The target is a DUF3253 domain-containing protein from Sphingomonadales.

Target sequence: MTEQADGSCDATEAIMTLLAARAADATICPSEVARALAADWRAAMPRVHAAVDRLVDGKHVRLSWKGSLMAARDGPYRIGRSTKPDTPPT

Starting minibinder sequence: NNLPPSERLSAEEAEMISDAMDMALAMMVPVRGSRLYRRVERQFARIRRALKRRDRRRARRHLRRAWRIFQRINRARPMGRAKDMFLAMLAIV

Backbone model:
Amino acid sequence: MTEQADGSCDATEAIMTLLAARAADATICPSEVARALAADWRAAMPRVHAAVDRLVDGKHVRLSWKGSLMAARDGPYRIGRSTKPDTPPT
Amino acid sequence: NNLPPSERLSAEEAEMISDAMDMALAMMVPVRGSRLYRRVERQFARIRRALKRRDRRRARRHLRRAWRIFQRINRARPMGRAKDMFLAMLAIV
Repeated sequence: MTEQADGSCDATEAIMTLLAARAADATICPSEVARALAADWRAAMPRVHAAVDRLVDGKHVRLSWKGSLMAARDGPYRIGRSTKPDTPPT
Repeated sequence: NNLPPSERLSAEEAEMISDAMDMALAMMVPVRGSRLYRRVERQFARIRRALKRRDRRRARRHLRRAWRIFQRINRARPMGRAKDMFLAMLAIV
């Protein structure tokens, strides 16, 4: 039963897609993700935040504010990749 | 405003405030359509004007007004995550 597919992409998929299209050090803001999901981006933001919480728990992304890593989501944030790829440079 | 950096927001600070305002508005969607939410939106519009001019003092003034309105919203229906957005913005200005 997939009721959340009406006119928008999965928020988790959108986050990972936007990050994958960027440099490893790049960050994105949650409203950028929400705007990619729906015209009414304000209503889409709770889905973005919930997906972010899951991705942080799974260590797929990490959050920052003013360029400093956040231990927990206690305020506004930008989303970045969690770690370098497992592939060593050499 | 063409004041020194202490009275002028950097481009990064203006972007961070703008991002936090978007998040706050979205976190208050459960009260979207109320008069208090509309008043916050009006103050945020004034903040966006101040951000275009990098005017720290004007952004702070309107943010403090929006904060007082938000406290009324938050008392009636607690919105701790939106509160965190306001506190972060207040720390910048």

Nothing here has been measured: the structures and all effects on binding are a model's predictions.

The first step, I92Q, leaves computed binding about level with the starting design, which remains the incumbent, the best design so far. Ile92, in the binder's fourth helix, only grazes target Trp65, and glutamine only grazes target Lys66. So marginal a position seems to accept either a hydrophobic or a polar side chain.

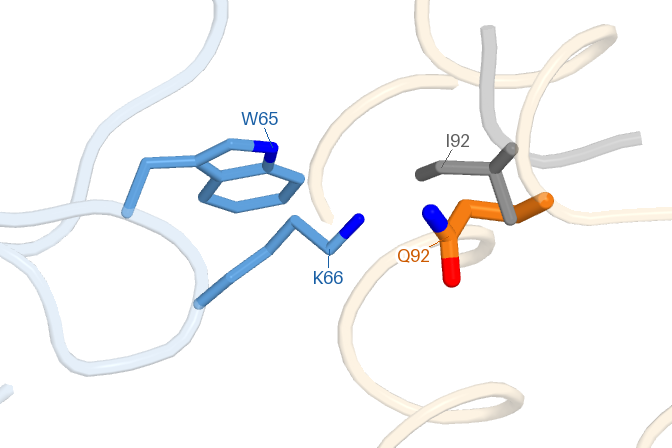
I92Q beside target Trp65 and Lys66, with the old side chain in gray, the new one in orange and target residues in blue. These views use one predicted model apiece and draw its polar contacts as dashes; the text counts only contacts that most of the models share.

With E15R, predicted binding is far weaker, and the change is dropped. Glu15, in the binder's first helix, lies at the edge of target Arg78, and the model cannot place the arginine variant with confidence. Repulsion between the positive side chains is a plausible cause, at least in this sequence background.

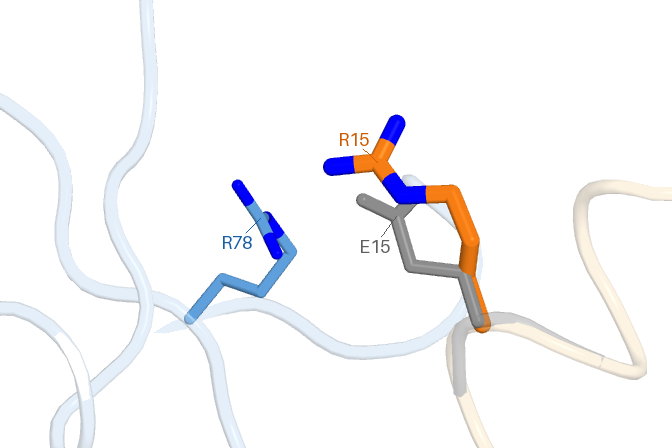
E15R laid onto the earlier design's pose, near target Arg78.

M16D comes out ahead in the prediction and becomes the incumbent. In the first helix, Met16 rests against target Trp65 and Lys66; aspartate keeps only the Trp65 contact, and binder Ala20 loses its packing against target Pro76. These losses do not explain the gain, though an acid may suit the positive surroundings of target Lys66 and Arg78.

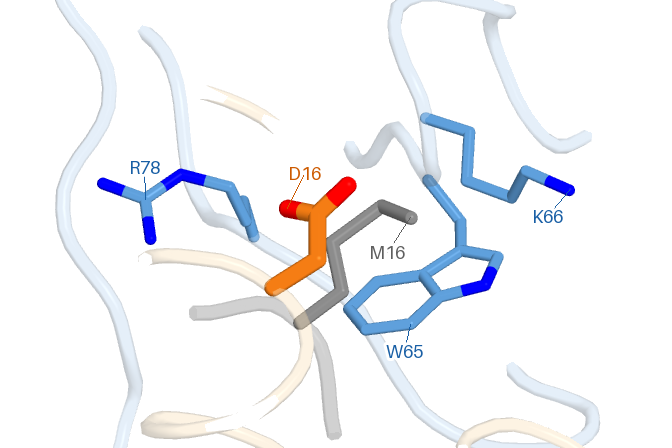
M16D with target Trp65, Lys66 and Arg78.

M85H scores far below the incumbent. Met85, in the binder's fourth helix, lies across target loop residues Gly75 and Pro76, whereas the histidine variant has no reliable modelled placement. That patch probably suits a flexible, nonpolar chain better than a rigid, polar ring.

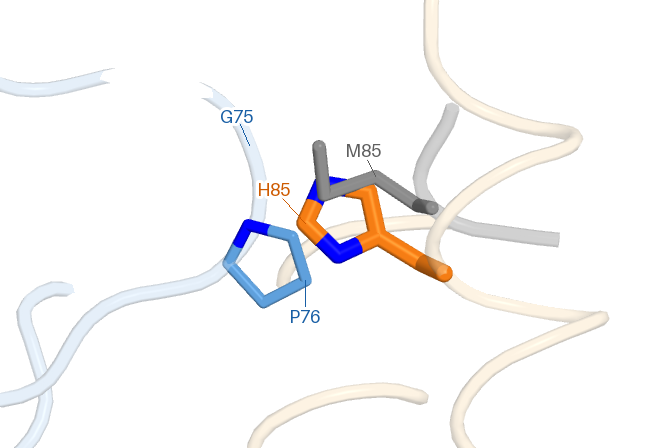
M85H with target Gly75 and Pro76.

Computed binding goes up with D84K, which is carried forward alongside M16D. Asp84, in the fourth helix, has no stable partner on the target, but lysine forms a salt bridge with target Asp74. Offering this acidic loop residue an opposite charge likely accounts for the gain, even though binder Glu15 loses some packing against target Arg78.

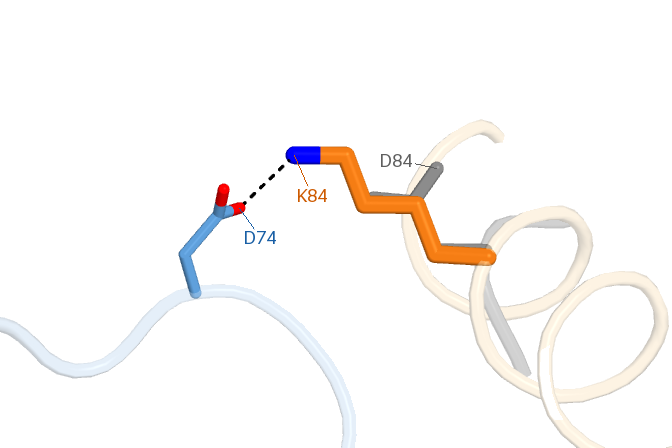
D84K with target Asp74.

The next step, D16T, makes predicted binding much weaker, so aspartate stays. Binder Asp16 sits against target Trp65, and with threonine the model finds no convincing complex. Threonine removes the charge and branches at its beta carbon, a shape that helices tolerate poorly. Since uncharged methionine supports a modelled complex here, loss of charge is unlikely to be the whole reason.

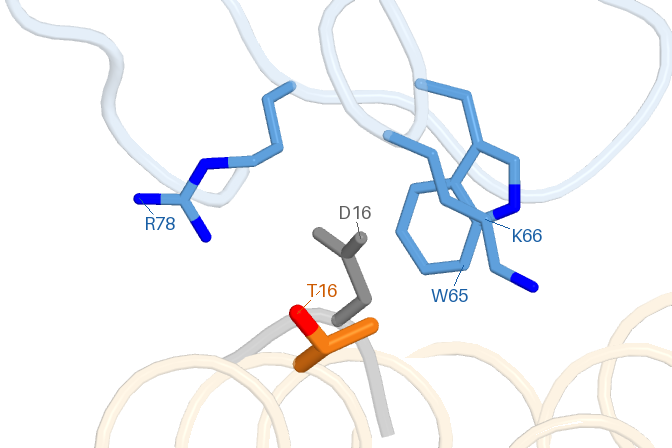
D16T with target Trp65, Lys66 and Arg78.

Y37W makes little difference to the prediction and is not kept. Tyr37, in the binder's second helix, hydrogen-bonds to target Arg42, while tryptophan makes no lasting contact. Binder Val29 also loses its packing against Arg42, and binder Arg32 its salt bridge to target Asp40. The even result suggests that these interactions are not decisive.

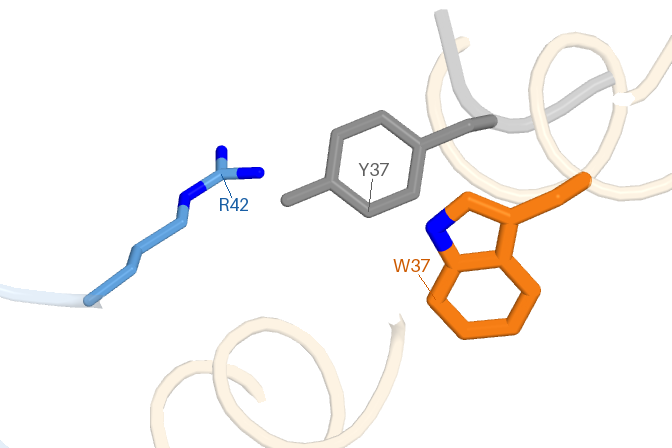
Y37W with target Arg42.

D19R sends computed binding sharply down. From the first helix, Asp19 packs against target Cys29 and forms a salt bridge with target Arg78; the variant yields no trustworthy arrangement of the two proteins. A longer, positive side chain presumably turns that attraction into repulsion and may crowd the site as well.

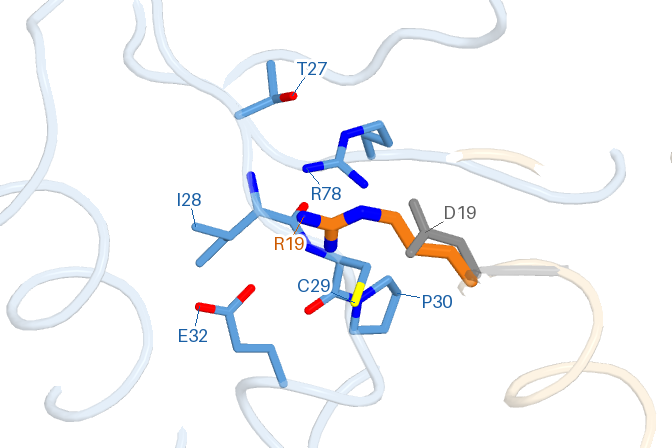
D19R laid onto the earlier design's pose, among target residues including Cys29, Pro30 and Arg78.

M85L comes out behind in the prediction, and methionine is retained. Leucine covers the same target residues, Gly75 and Pro76, so the contacts alone do not explain the decline. Taken with the larger loss for histidine, it suggests that nonpolar character helps and that an unbranched chain fits this loop best.

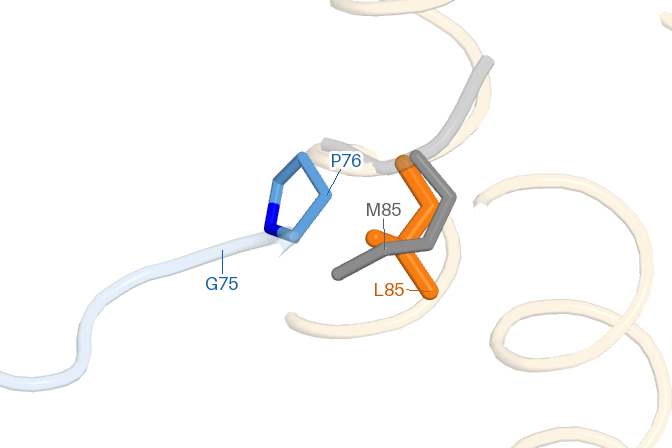
M85L with target Gly75 and Pro76.

Predicted binding is far weaker after A26L. Ala26, in the binder's first helix, tucks its methyl group against Arg42 and Met45 on a target helix, and the leucine variant cannot be confidently positioned. There is probably too little room for a larger side chain where these helices meet.

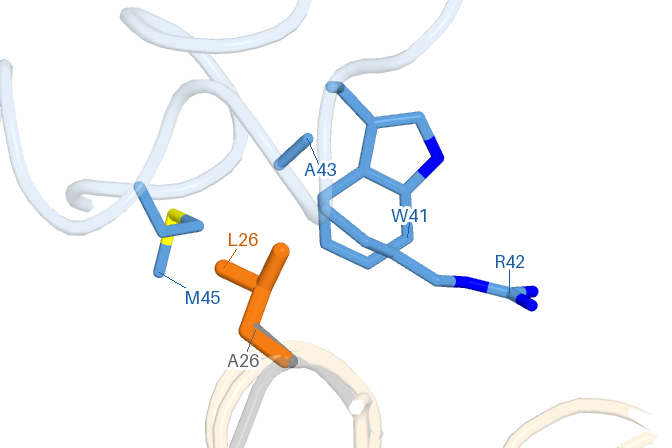
A26L laid onto the earlier design's pose, with target Trp41, Arg42, Ala43 and Met45.

D16V scores far below the incumbent. Where binder Asp16 leans on target Trp65, valine leaves the model without a dependable complex. Valine and threonine differ in polarity but share a beta branch, which both methionine and aspartate lack, strengthening the inference that shape matters at this helical position.

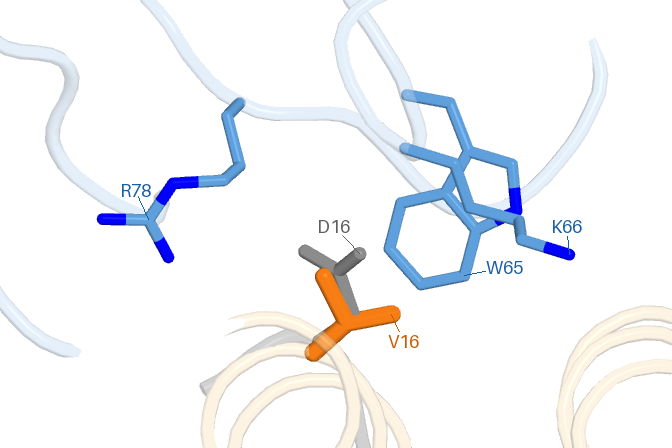
D16V with target Trp65, Lys66 and Arg78.

With R77K, computed binding is essentially unchanged, and the incumbent stands. Neither arginine nor lysine at this binder loop position engages the target in a sustained way. The swap also preserves the charge, so there is little for it to disturb.

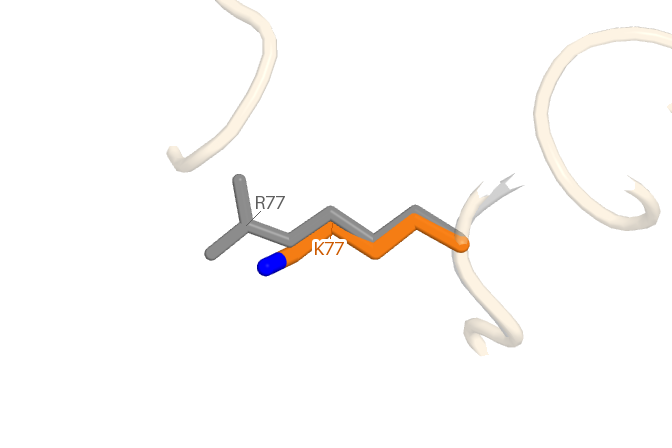
R77K, with no target residue close enough to be drawn.

L25F brings computed binding down and is set aside. Leu25, in the binder's first helix, lies against target Arg42, and phenylalanine reaches target Trp41 as well. The added contact does not account for the result; perhaps the rigid aromatic ring fits this surface less comfortably than leucine.

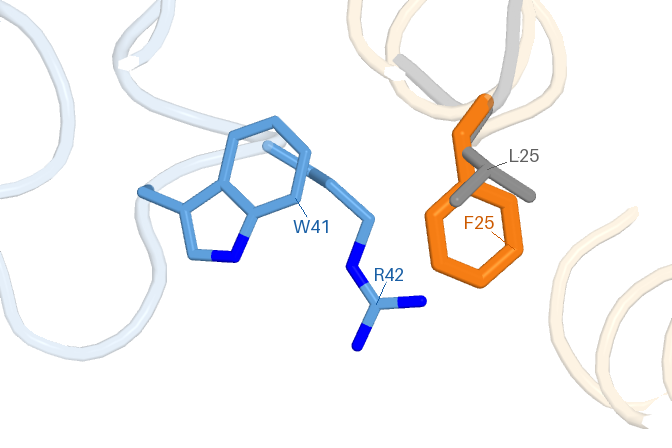
L25F with target Trp41 and Arg42.

E12K finishes roughly even with the incumbent in the prediction and is not adopted. Glu12, in the first helix, brushes target Lys66 and Gly67, while lysine brushes only Lys66. Even a charge reversal appears to matter little at this fringe of the interface.

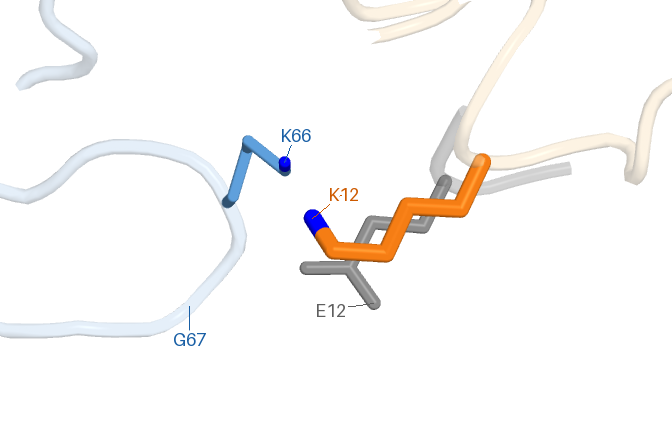
E12K with target Lys66 and Gly67.

E15R, now made on the M16D/D84K design, scores above the incumbent and is kept. Glu15 only skims target Arg78, whereas arginine packs against it despite their like charges and hydrogen-bonds to the backbone of target Thr27. Binder Asp16 gains a salt bridge to Arg78, while binder Met23 loses contact with target Tyr77. The same change fell far behind on the starting design. Neighboring Asp16 may now offset the added positive charge, although no variant separates its role from that of binder Lys84.

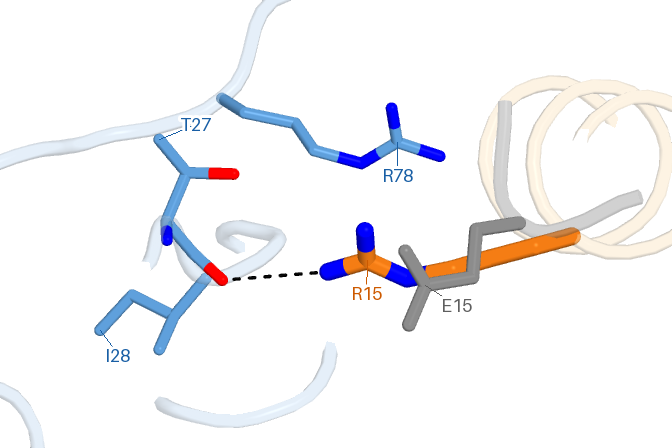
E15R with target Thr27, Ile28 and Arg78.

M27D makes predicted binding stronger and joins the incumbent. Met27, in the binder's first helix, has only a glancing contact with target His49, and aspartate has no consistent partner. The contacts leave the gain unexplained, though a position with little to pack against may be better served by a polar residue.

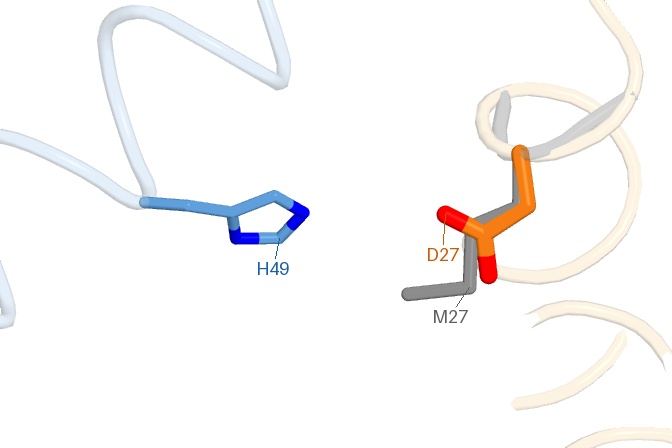
M27D with target His49.

The best design overall carries E15R/M16D/M27D/D84K. It comes out far ahead of the start in the prediction, and its interface is modelled with confidence.

Final sequence: NNLPPSERLSAEEARDISDAMDMALADMVPVRGSRLYRRVERQFARIRRALKRRDRRRARRHLRRAWRIFQRINRARPMGRAKKMFLAMLAIV

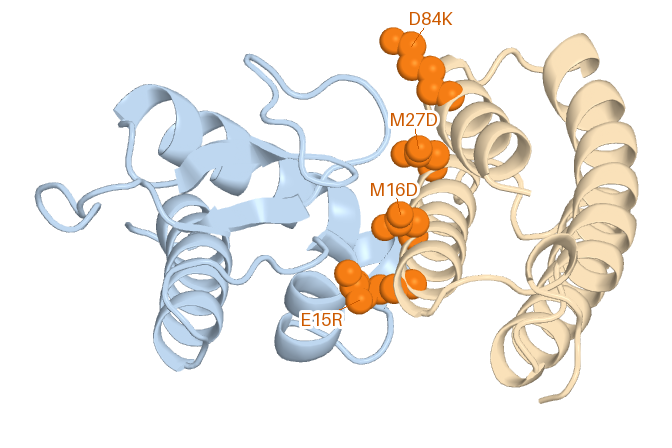
The whole final complex, with the target in pale blue, the binder in pale orange and the side chains that differ from the start as orange spheres.

Against this target, the predictions favor a first helix that presents acids to the target's arginines. Binder Asp16 and Asp19 pair with target Arg78, while binder Asp22 pairs with target Arg35 and hydrogen-bonds to target Ser31. Nonpolar side chains continue along that face: binder Met23 meets target Pro30 and Pro76, binder Leu25 meets target Arg42, and the small binder Ala26 fits against target Arg42 and Met45. The roles of Asp22 and Met23 rest on the modelled structure alone, since neither is varied.

From the fourth helix, the predictions favor a flexible methionine at position 85 over target Gly75 and Pro76, with a lysine at 84 to meet target Asp74. They also prefer aspartate to methionine at binder position 27. Arginine at 15 is favored only with M16D/D84K already present, and its hydrogen bond to target Thr27 does not persist in the final model. Binder positions 12, 37, 77 and 92 are indifferent to the changes tried.

The choices to avoid in the binder, according to the predictions, are beta-branched residues at 16, a positive side chain such as arginine at 19, added bulk at 25 and especially 26, and leucine or, worse, histidine at 85.